Mutating a nanobody against riboflavin kinase

The target is riboflavin kinase from Candidatus Altarchaeales: MKIFTMKFKGTVASGLKEGAYYVEIYKEKIKNILGIVPFPGTLNLKCDKDVCAEIFDGLKNLKFKEIDGFDGLKGVRFIKCVIKKEKRTDAWIVIPEIRKHNFVEIISDVCLRKELKLKDRDEVSIFFVLNGNLLMFKSHYFQNEILKIS

The starting nanobody, numbered sequentially along its chain, is: QVQLQESGGGLVQAGGSLRLSCAASEHSFSNKNVGWFRQAPGKEREFVAAISSDGGRTYYADSVKGRFTISRDNAKRTQYLQMSSLKPEDTAVYYCAASSLWDLSPDPEAFLYWGQGTQVTVSS

Backbone model:
Amino acid sequence: MKIFTMKFKGTVASGLKEGAYYVEIYKEKIKNILGIVPFPGTLNLKCDKDVCAEIFDGLKNLKFKEIDGFDGLKGVRFIKCVIKKEKRTDAWIVIPEIRKHNFVEIISDVCLRKELKLKDRDEVSIFFVLNGNLLMFKSHYFQNEILKIS
Amino acid sequence: QVQLQESGGGLVQAGGSLRLSCAASEHSFSNKNVGWFRQAPGKEREFVAAISSDGGRTYYADSVKGRFTISRDNAKRTQYLQMSSLKPEDTAVYYCAASSLWDLSPDPEAFLYWGQGTQVTVSS
Repeated sequence: MKIFTMKFKGTVASGLKEGAYYVEIYKEKIKNILGIVPFPGTLNLKCDKDVCAEIFDGLKNLKFKEIDGFDGLKGVRFIKCVIKKEKRTDAWIVIPEIRKHNFVEIISDVCLRKELKLKDRDEVSIFFVLNGNLLMFKSHYFQNEILKIS
Repeated sequence: QVQLQESGGGLVQAGGSLRLSCAASEHSFSNKNVGWFRQAPGKEREFVAAISSDGGRTYYADSVKGRFTISRDNAKRTQYLQMSSLKPEDTAVYYCAASSLWDLSPDPEAFLYWGQGTQVTVSS
């Protein structure tokens, strides 16, 4: 039985506008498969293309729960994780059928920004398990990442 | 938010047996992997045993294999650690723990919820 940690670097920001829209569309199905009332929003882990690809590759064989496509909408998978700053809070990684190249989405039954009292540049950690091994993604929170203008 | 309470600790002679119980406050217990850790004075907390939410998988530390058995009763929101052939080196505070992650891990960082601990003392 092995215990190890893989660490990834990136940034984290709230996805309240677009994340809230899709969470509300999937809300009843999310309640059925996860047993939670989802907060309408996401926390987004922004990562460079190579880092995001490595994260999704690590996630592809994890235990998941899935919503099949419906009403013209694509399917989506969920992977249970824990997000941590000082406290640890339940969360779920969202894996859409069409993957994003520059961020990983996370949902919860609480507003993660408020629950964890996230402030600009705070370090957060996301934990999940693969075949008995604990894996970790470390990132820094940036409150204005969603509104970033080039 | 699961609250966990251990019971069943105490003093026992070497070679004896003891059964620890851990009661959970919520029905969501059935969706969580659960386990036991222990900490002896001056030592780091160490993994003892874990069992998956459906009871289908178990892990044991090498030091307790064949002597300890973890089990769970989801209807009673309780897990158990049956300890047999106890040795003085089993003396420790034993902690019940629960994980909401969907796969089972012996890593203490995988466990979000912890009890307050129960003392087990094995005299020689």

All structures and binding outcomes here are computed predictions, not measurements.

The first mutant combines Pro106→Val, Asp107→Trp, Glu109→Phe and Leu112→Asp in the binder's CDR3 loop. Asp107 rests against target Leu134 and Leu112 against target Arg88, while the other two make only glancing contacts. Placed in the parent sequence, these mutations shift predicted binding unfavorably. The mutant has no reliable pose, and no single change can be blamed.

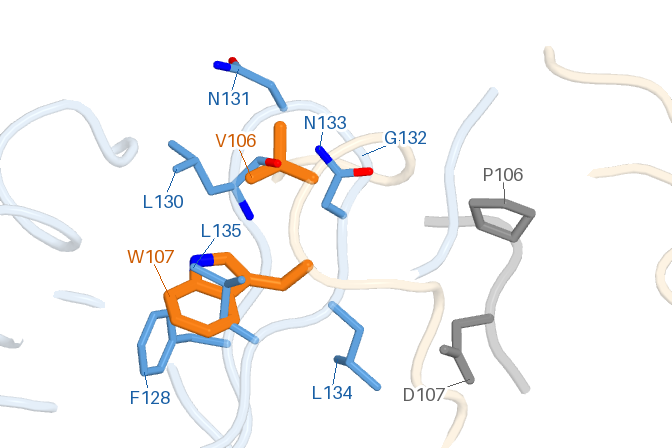
Asp107→Trp and Pro106→Val, with old side chains gray, new ones orange, and target residues including Gly132 and Leu134 blue. Here and below, any dashes link polar atoms that lie close in one sampled model; some don't hold up in repeat predictions, and the text doesn't count them.

Ala110→Leu enlarges a CDR3 residue that grazes target Val129 and Leu134. On this prediction, it would make binding weaker. The binder is not placed with confidence; perhaps leucine lacks room as the loop currently sits.

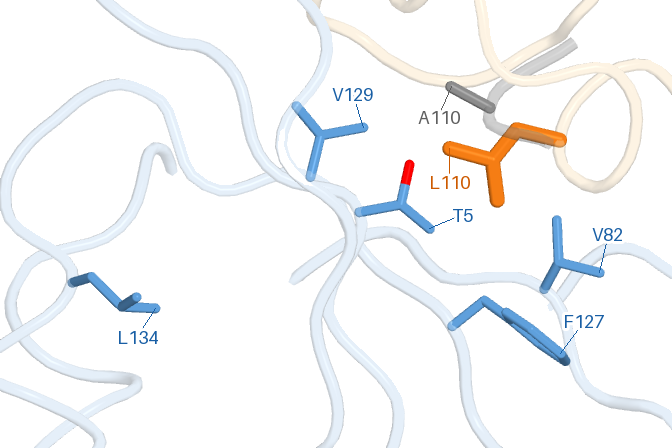
Ala110→Leu with target Thr5, Val129 and Leu134.

Leu101→Arg, Asp103→Ser, Ser105→Thr and Asp107→Glu come together in CDR3. Leu101 sits against target Lys80, Cys81, Val82, Phe128 and Val129. Asp103 and Ser105 hydrogen-bond to the target backbone at Asn131 and Gly132 respectively, and Asp107 meets target Leu134. The mutant's predicted affinity is lower than that of the parent sequence. Its contacts are uncertain, but putting a charge into a largely nonpolar patch is one plausible cost.

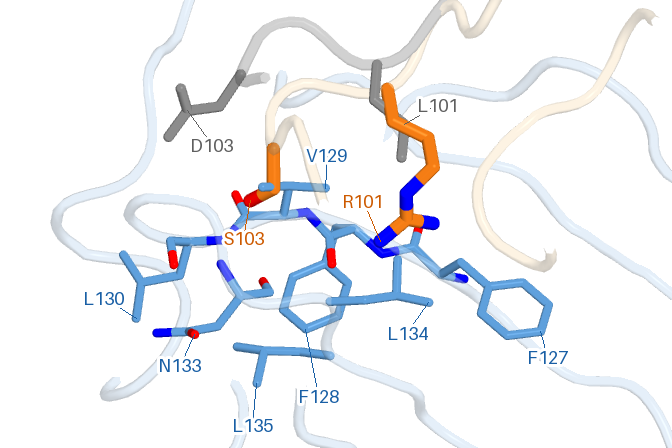
Leu101→Arg and Asp103→Ser with target Phe127, Phe128 and Val129.

Leu101→Phe changes only the residue on that patch around target Val82 and Val129. What follows for modelled binding is enhancement, and Phe101 enters the parent sequence. The ring keeps leucine's contacts and also reaches target Phe127, while binder Leu112 gains contact with target Val82, Thr89 and Asp90. Phenylalanine probably fills this hydrophobic site more completely while still fitting it.

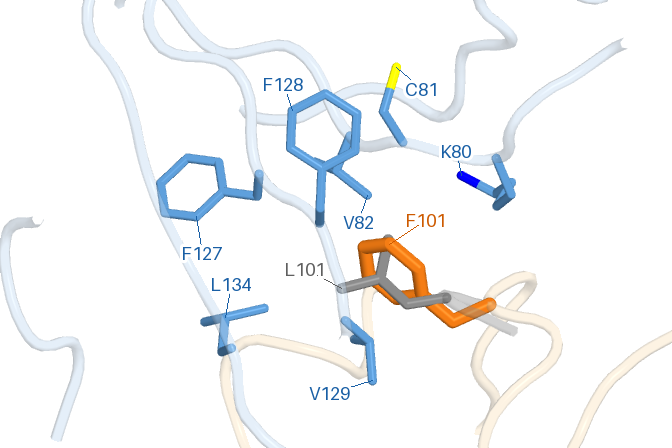
Leu101→Phe with target Lys80, Val82, Phe127 and Val129.

Ala110→Leu is now tried alongside Phe101, with the alanine lightly touching target Arg88, Val129 and Leu134. Its predicted effect on binding is strongly detrimental. No dependable pose emerges, so Phe101 alone apparently does not help the loop accommodate this leucine.

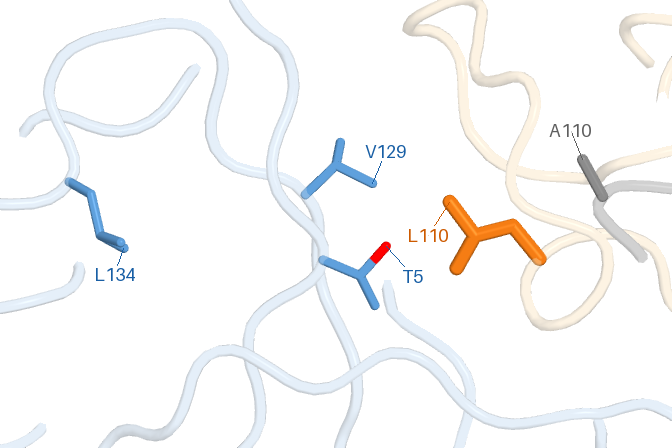
Ala110→Leu with target Thr5, Val129 and Leu134.

Ser105→Gly removes a side chain that lies against target Val129 and Gly132 and hydrogen-bonds to the latter's backbone. The mutant is expected to bind much less strongly than the parent sequence. Its placement is unresolved, but losing the hydroxyl and loosening the loop could both contribute.

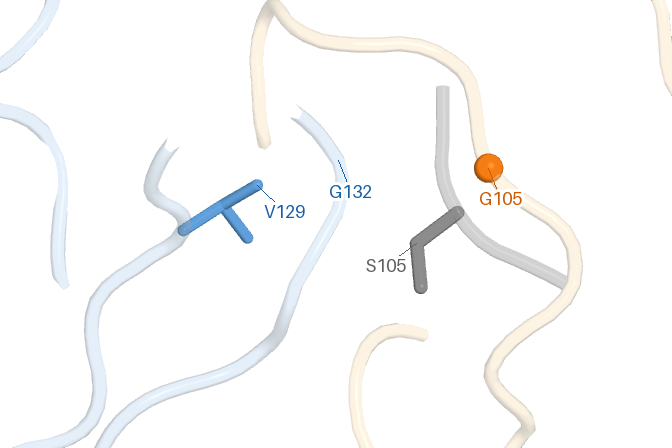
Ser105→Gly with target Val129 and Gly132.

Pro106→Thr replaces a residue that just brushes target Gly132. In the parent sequence, it shifts predicted binding sharply for the worse. There is no trustworthy pose, and so slight a contact does not explain the loss. Proline's restricted backbone may support this particular seating of the loop.

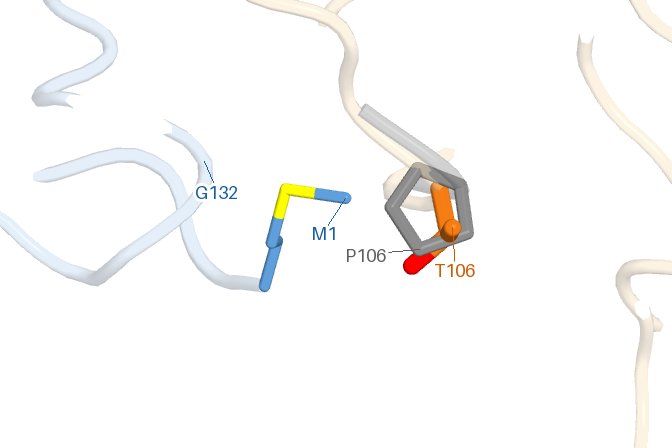
Pro106→Thr with target Met1 and Gly132.

Glu109→Tyr alters a residue that now makes a salt bridge and a backbone hydrogen bond with target Arg88 and leans on target Leu134. On this prediction, binding would be little different, and Glu109 stays. Tyrosine keeps the backbone bond and lies against target Arg88, Phe127 and Leu134, so added packing may offset the lost charge pair.

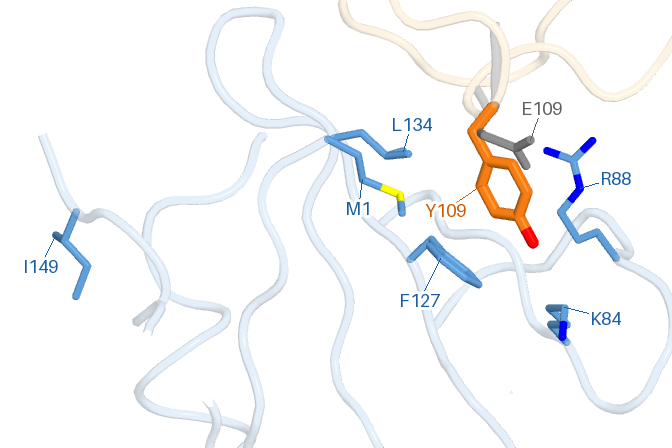
Glu109→Tyr with target Arg88, Phe127 and Leu134.

Asp103→Asn neutralizes a residue that contacts target Val129 and now forms a salt bridge with target Lys63. Computed affinity is far lower than for the parent sequence. The new contacts cannot be assigned, but since asparagine is nearly the same size, the lost charge is the likely cause.

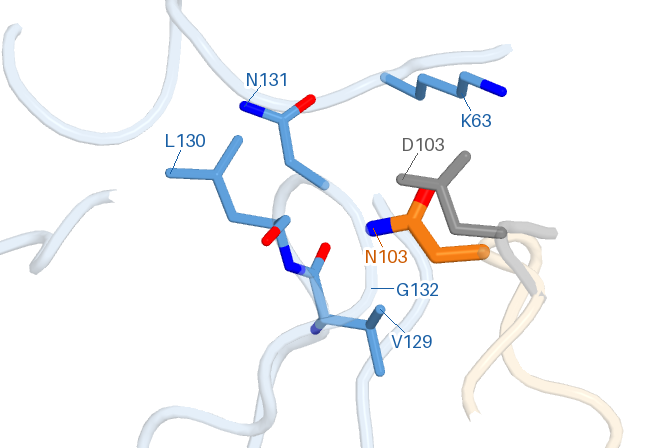
Asp103→Asn with target Lys63, Val129 and Asn131.

The binder is next changed by Asn31→Thr in CDR1, with Trp102→Pro, Pro106→Thr and Leu112→Val. Asn31 hydrogen-bonds to the backbone of target Gly35, and Trp102 covers a broad target surface including Leu34, Phe64, Ile79 and Trp92. Pro106 skims target Gly132, and Leu112 meets target Val82 and Arg88 through Asp90. What follows is severe impairment of predicted binding. No pose is convincing. Trading a large aromatic for proline is an obvious suspect, though this mutant does not isolate it.

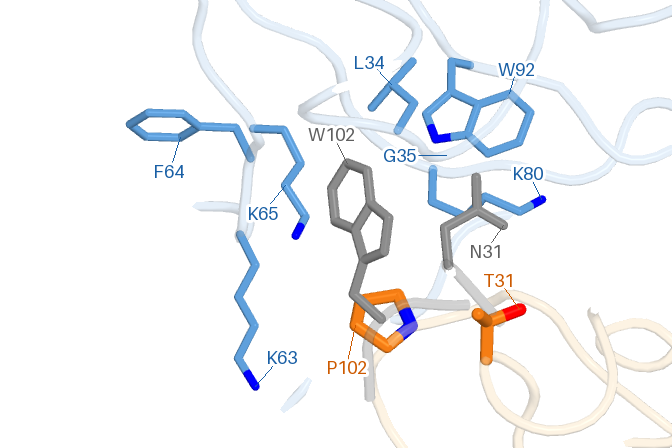
Trp102→Pro and Asn31→Thr with target Leu34, Gly35, Phe64 and Trp92.

Phe101→Trp enlarges the ring lying against target Lys80 through Val82 and Phe127 through Val129. The effect on modelled binding is very detrimental. The binder has no well-defined position. Since phenylalanine outperforms both leucine and tryptophan, the site seems to reward bulk only within limits of size and shape.

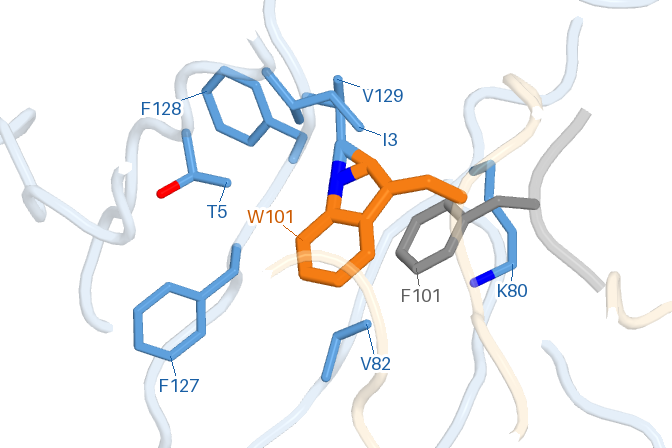
Phe101→Trp with target Val82, Phe127, Phe128 and Val129.

Another mutant joins Arg57→Glu in CDR2 to Leu104→His, Ser105→Leu and Asp107→Trp. Arg57 sits near the like charge of target Lys63, and Leu104 grazes target Val129 and Gly132. Ser105 hydrogen-bonds to target Gly132, and Asp107 to target Ser150 while touching target Leu134. This mutant is predicted to bind much less strongly than the parent sequence. Its geometry is uncertain, but added bulk and lost hydrogen bonds may outweigh any relief of repulsion.

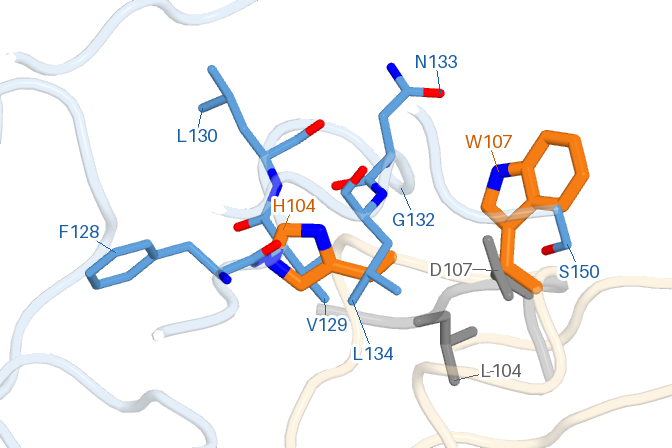
Asp107→Trp and Leu104→His with target Val129, Gly132, Leu134 and Ser150.

Asp103→Glu, Pro108→Glu, Ala110→Leu and Leu112→Val are made together. Asp103 pairs with target Lys63, Pro108 brushes target Arg88 and Ser150, Ala110 grazes target Arg88, Val129 and Leu134, and Leu112 meets target Val82 and Arg88 through Asp90. Placed in the parent sequence, they shift predicted binding very favorably, and all four are carried forward.

The binder settles into a shifted pose. Glu103 leaves target Lys63 and lies against target Ile3 and Val129, while Glu108 forms a salt bridge with target Arg88. Leu110 rests on target Thr5 and Val129, and Val112 keeps its predecessor's contacts. Binder Asp107 gains a hydrogen bond to target Thr5, and binder Arg57 moves clear of target Lys63. In exchange, Phe101 loses target Phe127, Trp102 loses target Leu34, and the binder's framework Arg45 approaches the like charge of target Arg88. The new seating may give Leu110 room it previously lacked, but the credit belongs to the combination.

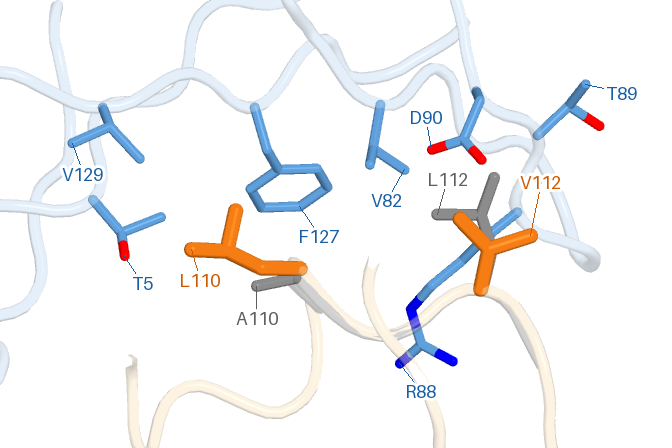
Leu112→Val and Ala110→Leu with target Thr5, Val82, Arg88 and Val129.

Pro106→Thr is tried in this new parent sequence, where the proline rests on target Leu147. On this prediction, it would make little difference to binding, and Pro106 stays. Threonine only skims target Ile146. The contrast with its earlier result suggests that the shifted loop depends less on proline.

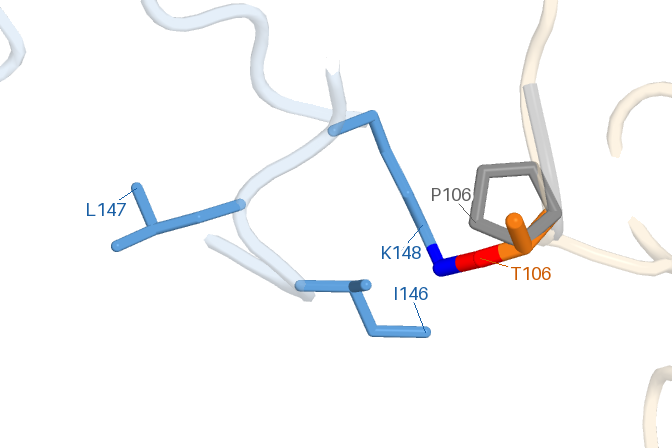
Pro106→Thr with target Ile146, Leu147 and Lys148.

Phe111→Tyr adds a hydroxyl to a CDR3 ring in marginal contact with target Arg88. Predicted affinity is about the same as for the parent sequence, which keeps Phe111. Tyrosine makes the same faint contact, so its hydroxyl probably finds no useful partner.

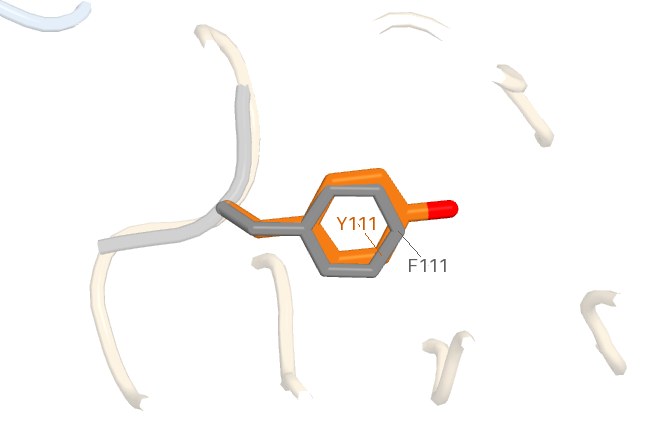
Phe111→Tyr, with no target residue close enough to be drawn.

The best design carries Leu101→Phe, Asp103→Glu, Pro108→Glu, Ala110→Leu and Leu112→Val. It has a confidently modelled interface and is predicted to bind far better than the starting nanobody: QVQLQESGGGLVQAGGSLRLSCAASEHSFSNKNVGWFRQAPGKEREFVAAISSDGGRTYYADSVKGRFTISRDNAKRTQYLQMSSLKPEDTAVYYCAASSFWELSPDEELFVYWGQGTQVTVSS

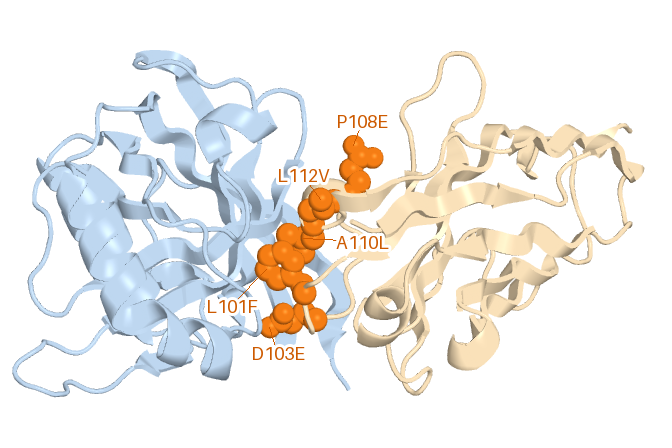
The final complex, with the target pale blue, the binder pale orange, and side chains that differ from the start as orange spheres.

The predictions favor a binder that works through CDR3, with hydrophobic packing flanked by acidic and polar groups. Phenylalanine is the best residue tried at binder position 101, against target Val82, Phe128 and Val129. Leu110 and Val112 extend the nonpolar contact, and Glu103 lies along target Ile3 and Val129. Acids suit the target's basic patch, where Glu108 and Glu109 pair with target Arg88 and Glu109 also with target Lys84, although tyrosine serves about as well at 109 in the earlier pose. Binder Ser100 and Tyr113 hydrogen-bond to target Asp90, and Asp107 to target Thr5.

The predictions disfavor tryptophan at 101, asparagine at 103 and glycine at 105, all tested before the pose shifts. Combinations containing Arg101, Pro102 or Trp107 also fare poorly, without those residues being individually convicted. Other preferences depend on context: Pro106 gives way harmlessly to threonine only after the shift, and leucine at 110 is favored only in company with the mutations at 103, 108 and 112.